A protein surface rich in lysine and arginine poses an awkward chemical problem. Those side chains are long and flexible, greasy along their stems and charged at their tips, and water already accommodates them well. The site considered here, on a peptidyl-tRNA hydrolase from Bilateria, mixed such residues with valine and leucine, mostly on loops, and a minibinder of 77 residues had to meet both kinds of chemistry at once.

The target sequence, possibly one domain of the protein: MTSLVQYVVVRGDLYHKMKWPIGAMIAQACHACTSIICLYKDDPNVLEYTADLDNMRKVVLEAKDEENLCSLAEALQQNDVDSKLWIEQPENIATCLVTKPYKKEDVQRFFKNLKLFK

The starting binder: PDYEAMVAQLPEGTPEHLSVTLMMYKAQYEKAAAALKAELAASGVLSKKEKEQKLMTLLQYYQEAEVDAVLKFEDMQ

Backbone model:
Amino acid sequence: MTSLVQYVVVRGDLYHKMKWPIGAMIAQACHACTSIICLYKDDPNVLEYTADLDNMRKVVLEAKDEENLCSLAEALQQNDVDSKLWIEQPENIATCLVTKPYKKEDVQRFFKNLKLFK
Amino acid sequence: PDYEAMVAQLPEGTPEHLSVTLMMYKAQYEKAAAALKAELAASGVLSKKEKEQKLMTLLQYYQEAEVDAVLKFEDMQ
């Protein structure tokens, strides 16, 4: 059992205000998660996380809007937390931010103010 | 609904148990937040910053409880 977790942050306004269907919301998270694992395929945390494919734990949270999501991405970058911000085409908008797998305690400070996506 | 009683009756590791557990925490948070906001509105001693910190601490407590519930559910799969 791994101690690693991946944080996934979707834009809540896309679902709650703009009424994106739930499948479109799920696709954004899937895009971001697939992308970051591929980008960091040789990273020790990614290798540990994917060594047990049946236990790849995720926490899915929501950001208020695009500005909130982008500010979080910037904060992670400035603190050397590796992340991927998914930009959806053709709209060219940020929709989902994911981290590499990390120990929860190493990154949780960035996420304590965000609600679970419900 | 009595979410605490419902959680006690549901098998751990099921989606239903997790769903009701999260409903329980949401209800507890809403009640505690309303009570805290009322208490803080009556306070003449605490600054705006101190009041905001107390509300933030309460929010963070329930956020962590919900995250822990999700991770426990994932671990039992």
């Amino acid at each position: 059992m791994t101690s690693l977790v991946q944080y996934v942050v979707v834009r809540g306004d896309l679902y709650h205000k703009m009424k994106w269907p739930i499948g479109a919301m799920i696709a954004q998270a899937c895009h971001a998660c697939t992308s970051i694992i591929c980008l960091y395929k040789d990273d020790p945390n990614v290798l540990e996380y994917t060594a047990d494919l049946d236990n790849m734990r995720k926490v899915v949270l929501e950001a208020k809007d695009e500005e909130n999501l982008c500010s979080l991405a910037e904060a992670l970058q400035q603190n050397d937390v590796d992340s991927k911000l998914w930009i959806e085409q053709p709209e060219n908008i940020a929709t989902c931010l994911v981290t590499k797998p990390y120990k929860k305690e190493d990154v949780q400070r960035f996420f304590k103010n965000l609600k679970l996506f419900k | 609904p009595d979410y605490e009683a419902m959680v006690a009756q549901l098998p751990e590791g099921t989606p239903e148990h997790l769903s009701v557990t999260l409903m329980m925490y949401k209800a507890q948070y809403e009640k505690a937040a309303a009570a805290l906001k009322a208490e803080l509105a009556a306070s003449g001693v605490l600054s705006k910053k101190e009041k905001e910190q107390k509300l933030m601490t309460l929010l963070q407590y329930y956020q962590e409880a919900e995250v822990d519930a999700v991770l426990k559910f994932e671990d039992m799969q």

Every structure and every verdict on binding here came from computation, not from experiment. The starting binder laid its third helix across the site, with one further contact from helix 2. Each round was built on, and compared with, the best variant so far, which we will call the working design.

## Round 1: Glu64→Tyr

We began on helix 3, where the binder's Glu64 lay against target Lys112 and formed a salt bridge with it. With tyrosine there, predicted affinity was lower. The variant could not be placed reliably on the target, so its contacts were unknown, but giving up a negative charge beside a lysine was a plausible cost.

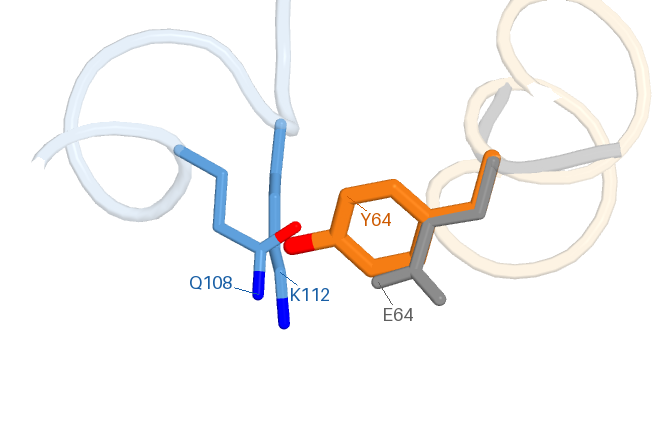
Glu64→Tyr laid onto the earlier pose, with the old side chain in gray, the new one in orange, and target Gln108 and Lys112 in blue. Only one of the repeated predictions is pictured each time, with dashes for its possible hydrogen bonds; some don't hold up in repeat predictions, and the text doesn't count them.

## Round 2: Glu66→Trp

Glu66, on the same helix, did two jobs, resting on target Leu116 and pairing with target Lys118. Substituting tryptophan was predicted to destabilize the complex. No dependable binding geometry emerged. An indole might cover a leucine, but it could not replace the salt bridge.

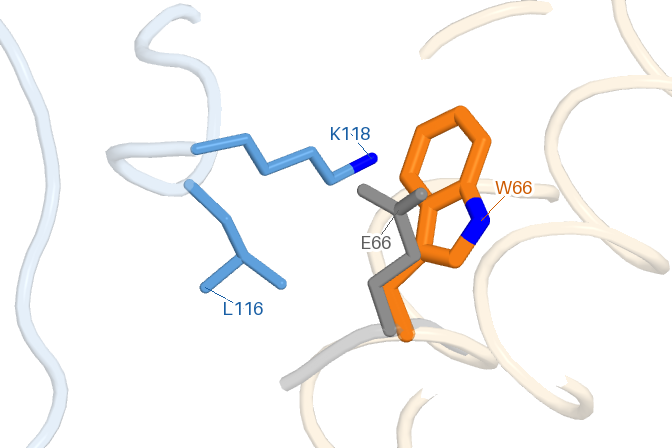
Glu66→Trp overlaid on the earlier pose, beside target Leu116 and Lys118.

## Round 3: Leu22→Val

From helix 2, the binder's Leu22 also reached target Leu116. The valine variant was inferior by the score, and its position on the target was uncertain. Valine is hydrophobic too, but one carbon shorter, so it may have failed to span the gap.

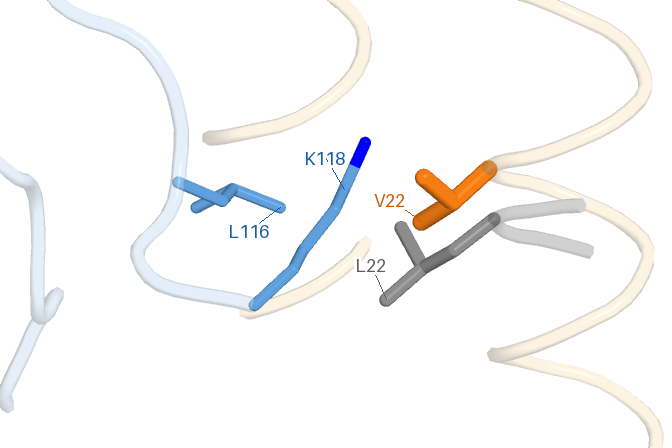
Leu22→Val, with target Leu116 and Lys118.

## Round 4: Leu71→Tyr/Glu74→Trp

Near the end of helix 3, Leu71 nestled among target Arg57, Val59 and Lys104. The binder's Glu74 touched target Arg57 and Lys58 and hydrogen-bonded to the Lys58 backbone. With both made aromatic, the design was predicted to bind worse. There was no trustworthy model of the complex; crowding was a possibility, but either substitution could have been responsible.

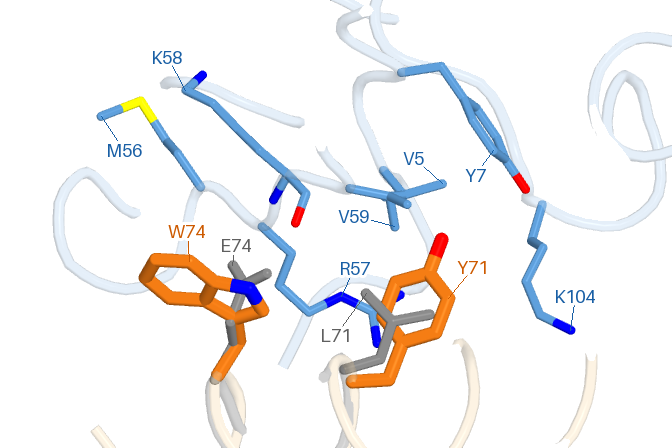
Leu71→Tyr/Glu74→Trp set on the earlier pose, near target Arg57, Lys58, Val59 and Lys104.

## Round 5: Glu66→Val

We returned to binder Glu66, the partner of target Leu116 and Lys118, this time with valine. Predicted affinity came out lower, with no clear placement of the binder. A large and a small hydrophobic residue had now both lost to glutamate, suggesting that its charge mattered.

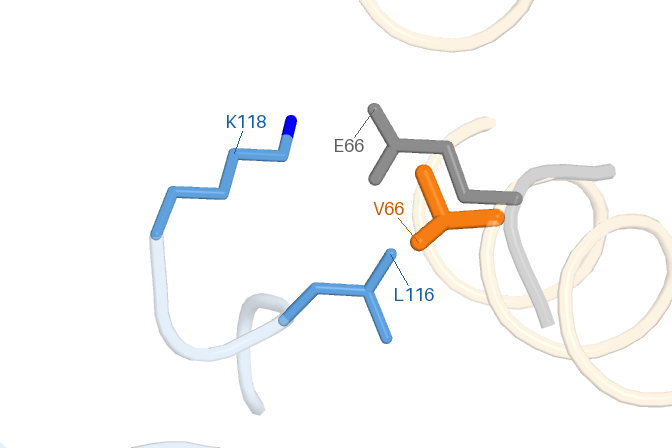
Glu66→Val superimposed on the earlier pose, next to target Leu116 and Lys118.

## Round 6: Gln63→Tyr

Midway along helix 3, Gln63 hydrogen-bonded to the backbone of target Phe111 and Leu114 and leaned on target Lys112. Tyrosine proved inferior by the score. Its contacts could not be established, though a rigid ring may have been too bulky so close to the target's main chain.

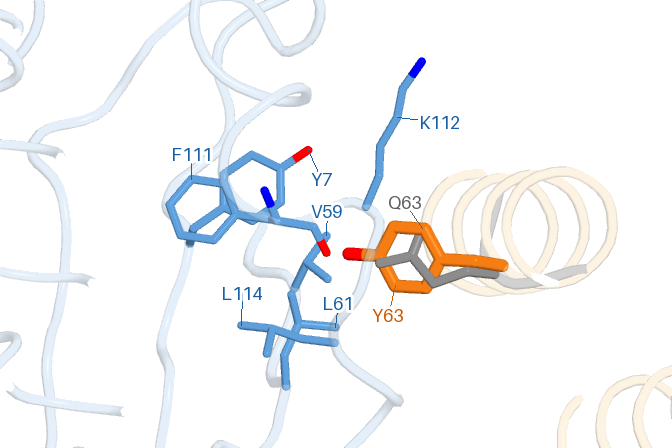
Gln63→Tyr on the earlier pose, among target Val59, Leu61, Phe111, Lys112 and Leu114.

## Round 7: Gln63→Trp/Asp68→Phe

Here the same backbone-binding glutamine changed along with binder Asp68, which formed a salt bridge to target Lys104. The pair was predicted to destabilize the complex, and the binding arrangement was left unresolved. Bulk at position 63 and lost charge at 68 were both reasonable suspects that this round could not separate.

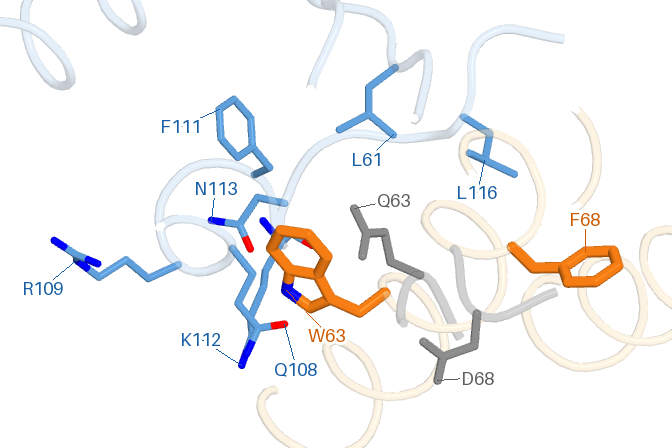
Gln63→Trp/Asp68→Phe laid over the earlier pose, with target residues including Gln108, Phe111 and Lys112.

## Round 8: Asp75→Trp

Asp75, close to the binder's C-terminus, paired its charge with target Arg57. The tryptophan variant was predicted to bind worse and gave no reliable structure of the complex. Tryptophan can stack against arginine, but here that presumably did not make up for the salt bridge.

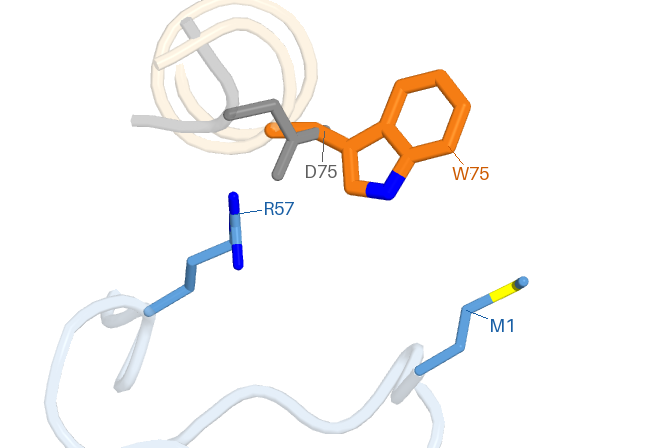
Asp75→Trp, with target Met1 and Arg57.

## Round 9: Leu71→Glu

The binder's Leu71 touched two positive target residues, Arg57 and Lys104, as well as target Val59. Glutamate in its place lowered predicted affinity. Without a credible pose we could only infer why: leucine probably covered the valine and the hydrocarbon stems of its neighbours, where a carboxylate would be costly to bury. The starting sequence remained the working design.

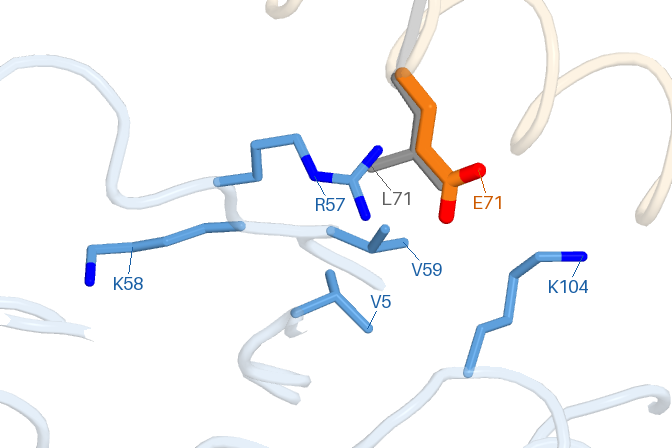
Leu71→Glu placed on the earlier pose, facing target Arg57, Val59 and Lys104.

## Round 10: Met56→Lys/Glu74→Gln

These substitutions sat far apart on helix 3. Met56 rested on target Asn113, while Glu74 contacted target Arg57 and Lys58, including the latter's backbone. The combination was superior by the score and became the working design.

Binder Lys56 only grazed Asn113, and Gln74 kept the Arg57 contact and the backbone hydrogen bond, which evidently needed no charge. Elsewhere, binder Glu64 gained a salt bridge to target Lys104. Binder Gln63 came to lie on target Lys115, losing its backbone hydrogen bonds and its contact with target Lys112. This mix of gains and losses did not clearly explain the result, and neither substitution could be credited alone.

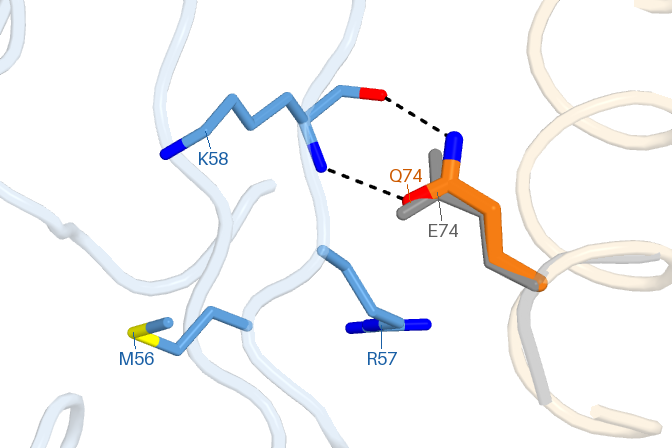
Glu74→Gln, with the target's Met56, Arg57 and Lys58.

## Round 11: Gln63→Asn

In the working design, Gln63 now simply lay against target Lys115. Asparagine offered the same amide on a shorter stem. Predicted affinity was higher, and the substitution was carried forward.

Asn63 hydrogen-bonded to the backbone of target Lys112 and Leu114, and neighbouring binder Glu64 gained contact with that lysine. The shorter side chain seemed to hold its amide at a better distance from the loop, consistent with the poor showing of large rings here.

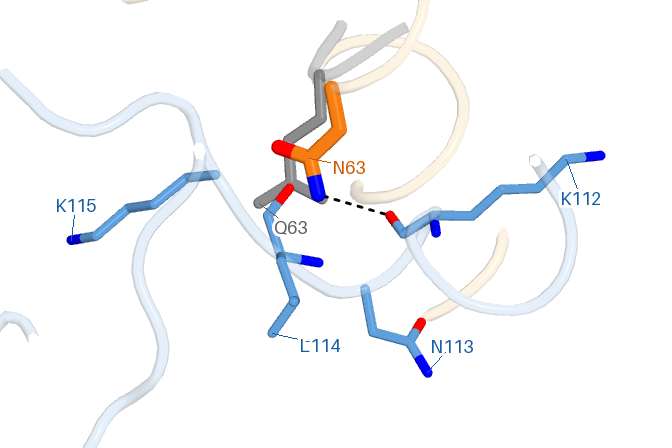
Gln63→Asn beside the target loop of Lys112, Asn113, Leu114 and Lys115.

## Round 12: Gln53→Glu

Gln53, early in helix 3, had no lasting contact with the target. Glutamate left predicted affinity about the same and was not kept. It found no partner either, suggesting that extra negative charge alone was not enough.

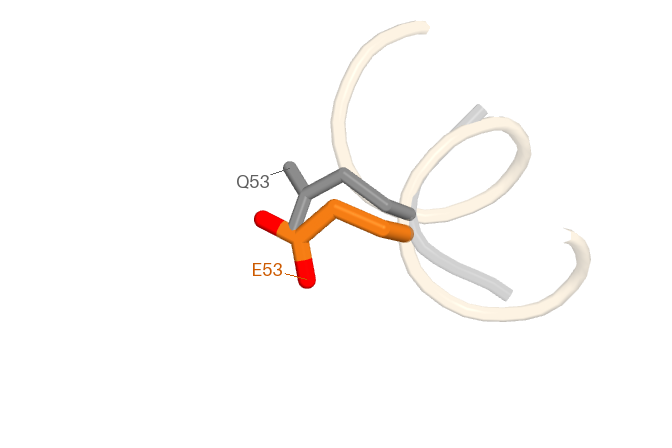
Gln53→Glu, with no target residue near enough to draw.

## Round 13: Lys26→Asp

Lys26, on helix 2, likewise made no steady contact with the target. Reversing its charge was predicted to stabilize the complex, and Asp26 joined the working design. It formed a salt bridge with target Lys118, already the partner of binder Glu66. The substitution probably added an attraction while also removing a repulsion between lysines.

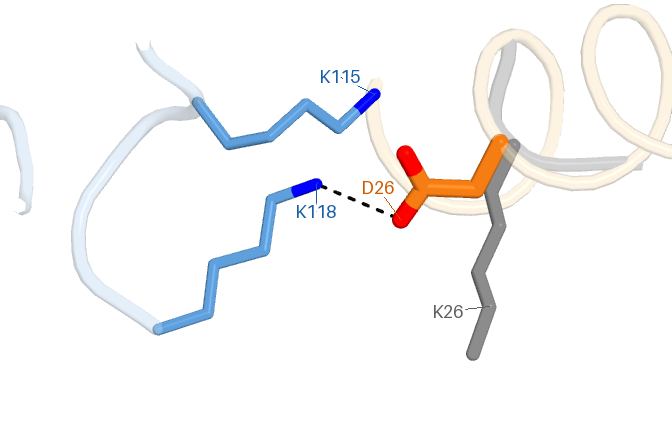
Lys26→Asp, with target Lys115 and Lys118.

## Round 14: His17→Tyr/Ala42→Lys

Neither His17 nor Ala42, both on the binder's second helix, engaged the target consistently. By the score, the double substitution was about level with the working design, which stayed as it was. The new side chains also made no steady contact, the likely reason so little changed.

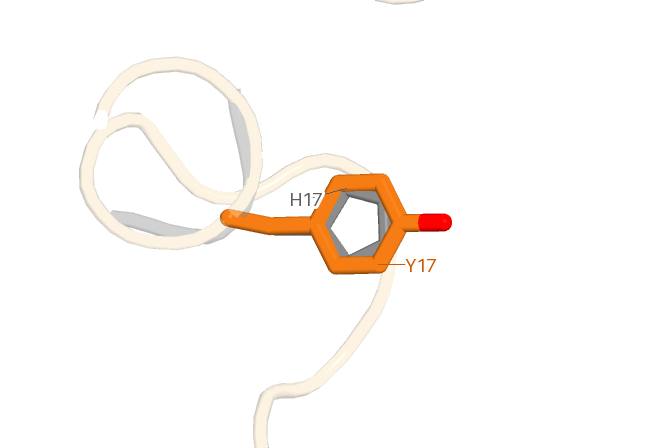
His17→Tyr, with no target residue within drawing range.

## Round 15: Val67→Trp

Val67 sat in the middle of the binding face of helix 3, against target Val59. With tryptophan, the design was predicted to bind far worse, so valine stayed.

The indole touched target Val59, Leu61, Phe111, Lys112 and Leu116, and binder Leu71 picked up target Val5. However, binder Asn63 lost contact with target Lys115, and target Lys104 lost both its salt bridge to Glu64 and its contact with Leu71. The ring may have acted as a wedge, collecting contacts for itself while displacing its neighbours.

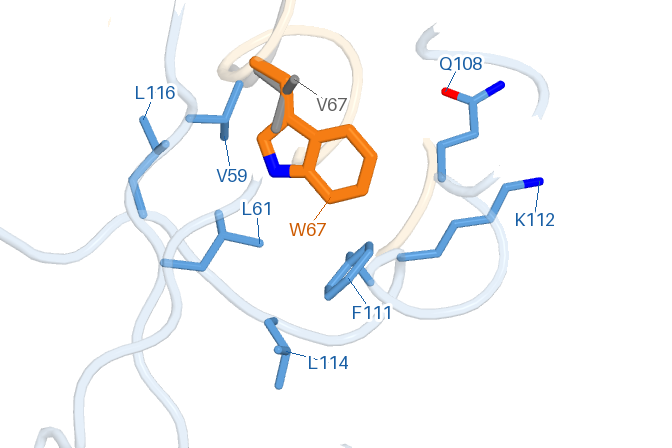
Val67→Trp amid target Val59, Leu61, Phe111, Lys112 and Leu116.

## Round 16: Ser43→Asp

Ser43 lay in a binder loop with no regular target partner. Predicted affinity was essentially unchanged with aspartate, and the substitution was dropped. Although binder Lys56 now settled against target Asn113, Asp43 itself appeared too remote to contribute.

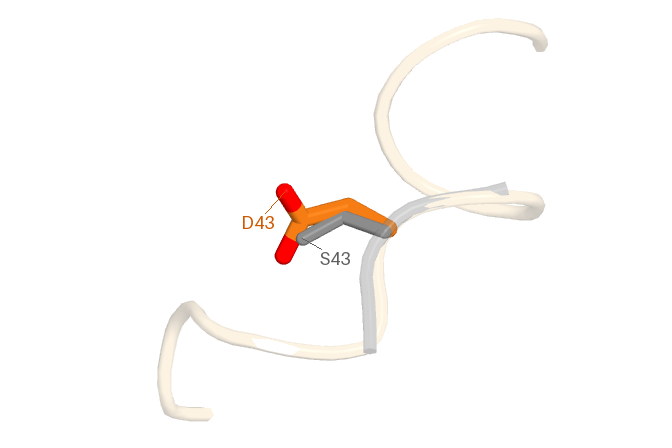
Ser43→Asp, with no target residue close enough to show.

## Round 17: Leu59→His/Glu64→Asp

On helix 3, Leu59 only brushed target Asn113 and Lys115, whereas Glu64 paired with target Lys104 and lay along target Lys112. This variant was inferior by the score and was set aside. His59 remained just as peripheral, and Asp64 kept the salt bridge but lost the Lys112 contact. Glutamate's extra length may have let it serve both lysines, though an effect of the histidine could not be excluded.

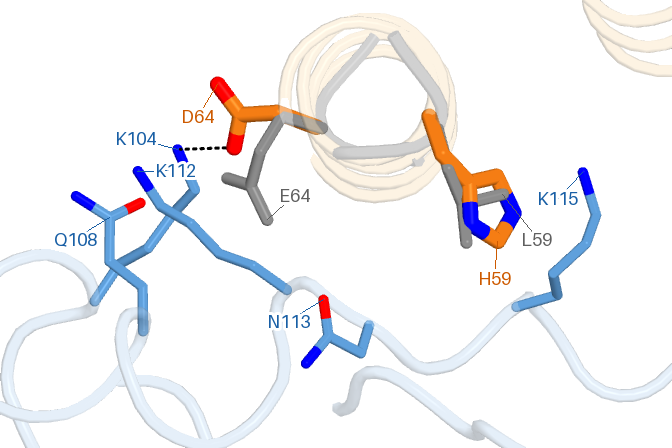
Leu59→His/Glu64→Asp, with target Lys104, Lys112, Asn113 and Lys115.

## What the predictions favored

The best design was that of round 13, carrying Lys26→Asp/Met56→Lys/Gln63→Asn/Glu74→Gln. Its interface was modelled with confidence, and it was predicted to bind far better than the start.

Its sequence: PDYEAMVAQLPEGTPEHLSVTLMMYDAQYEKAAAALKAELAASGVLSKKEKEQKLKTLLQYYNEAEVDAVLKFQDMQ

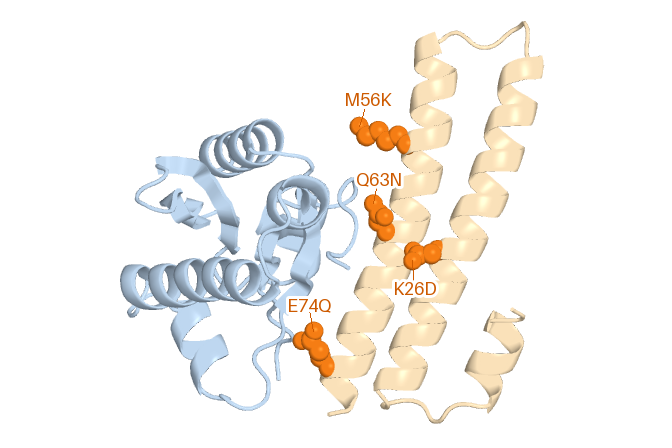
The whole final complex, with the target in pale blue, the binder in pale orange, and side chains that differ from the start as orange spheres.

The predictions favored a compact aliphatic centre, with binder Val67 and Leu71 on target Val59, and binder Leu22 and Val70 on target Leu116. Around it they favored acids within reach of specific partners: Asp26 and Glu66 for target Lys118, Glu64 and Asp68 for target Lys104, and Asp75 for target Arg57. Amides supplied hydrogen bonds, from Asn63 and Gln74 to the target's backbone and from Gln60 to target Asn113. Binder positions 60 and 70 were never varied, and 68 and 74 never alone, so their preferences were less certain.

The changes to avoid, by these predictions, were shortening Leu22, charging Leu71, trading paired acids for hydrophobic residues, and putting large aromatics on the binding face, notably at position 67. Acids far from the site made little difference. The modelled target preferred modest hydrophobic side chains at the centre, a short amide against its loop backbone, and negative charges that directly met its lysines and arginine.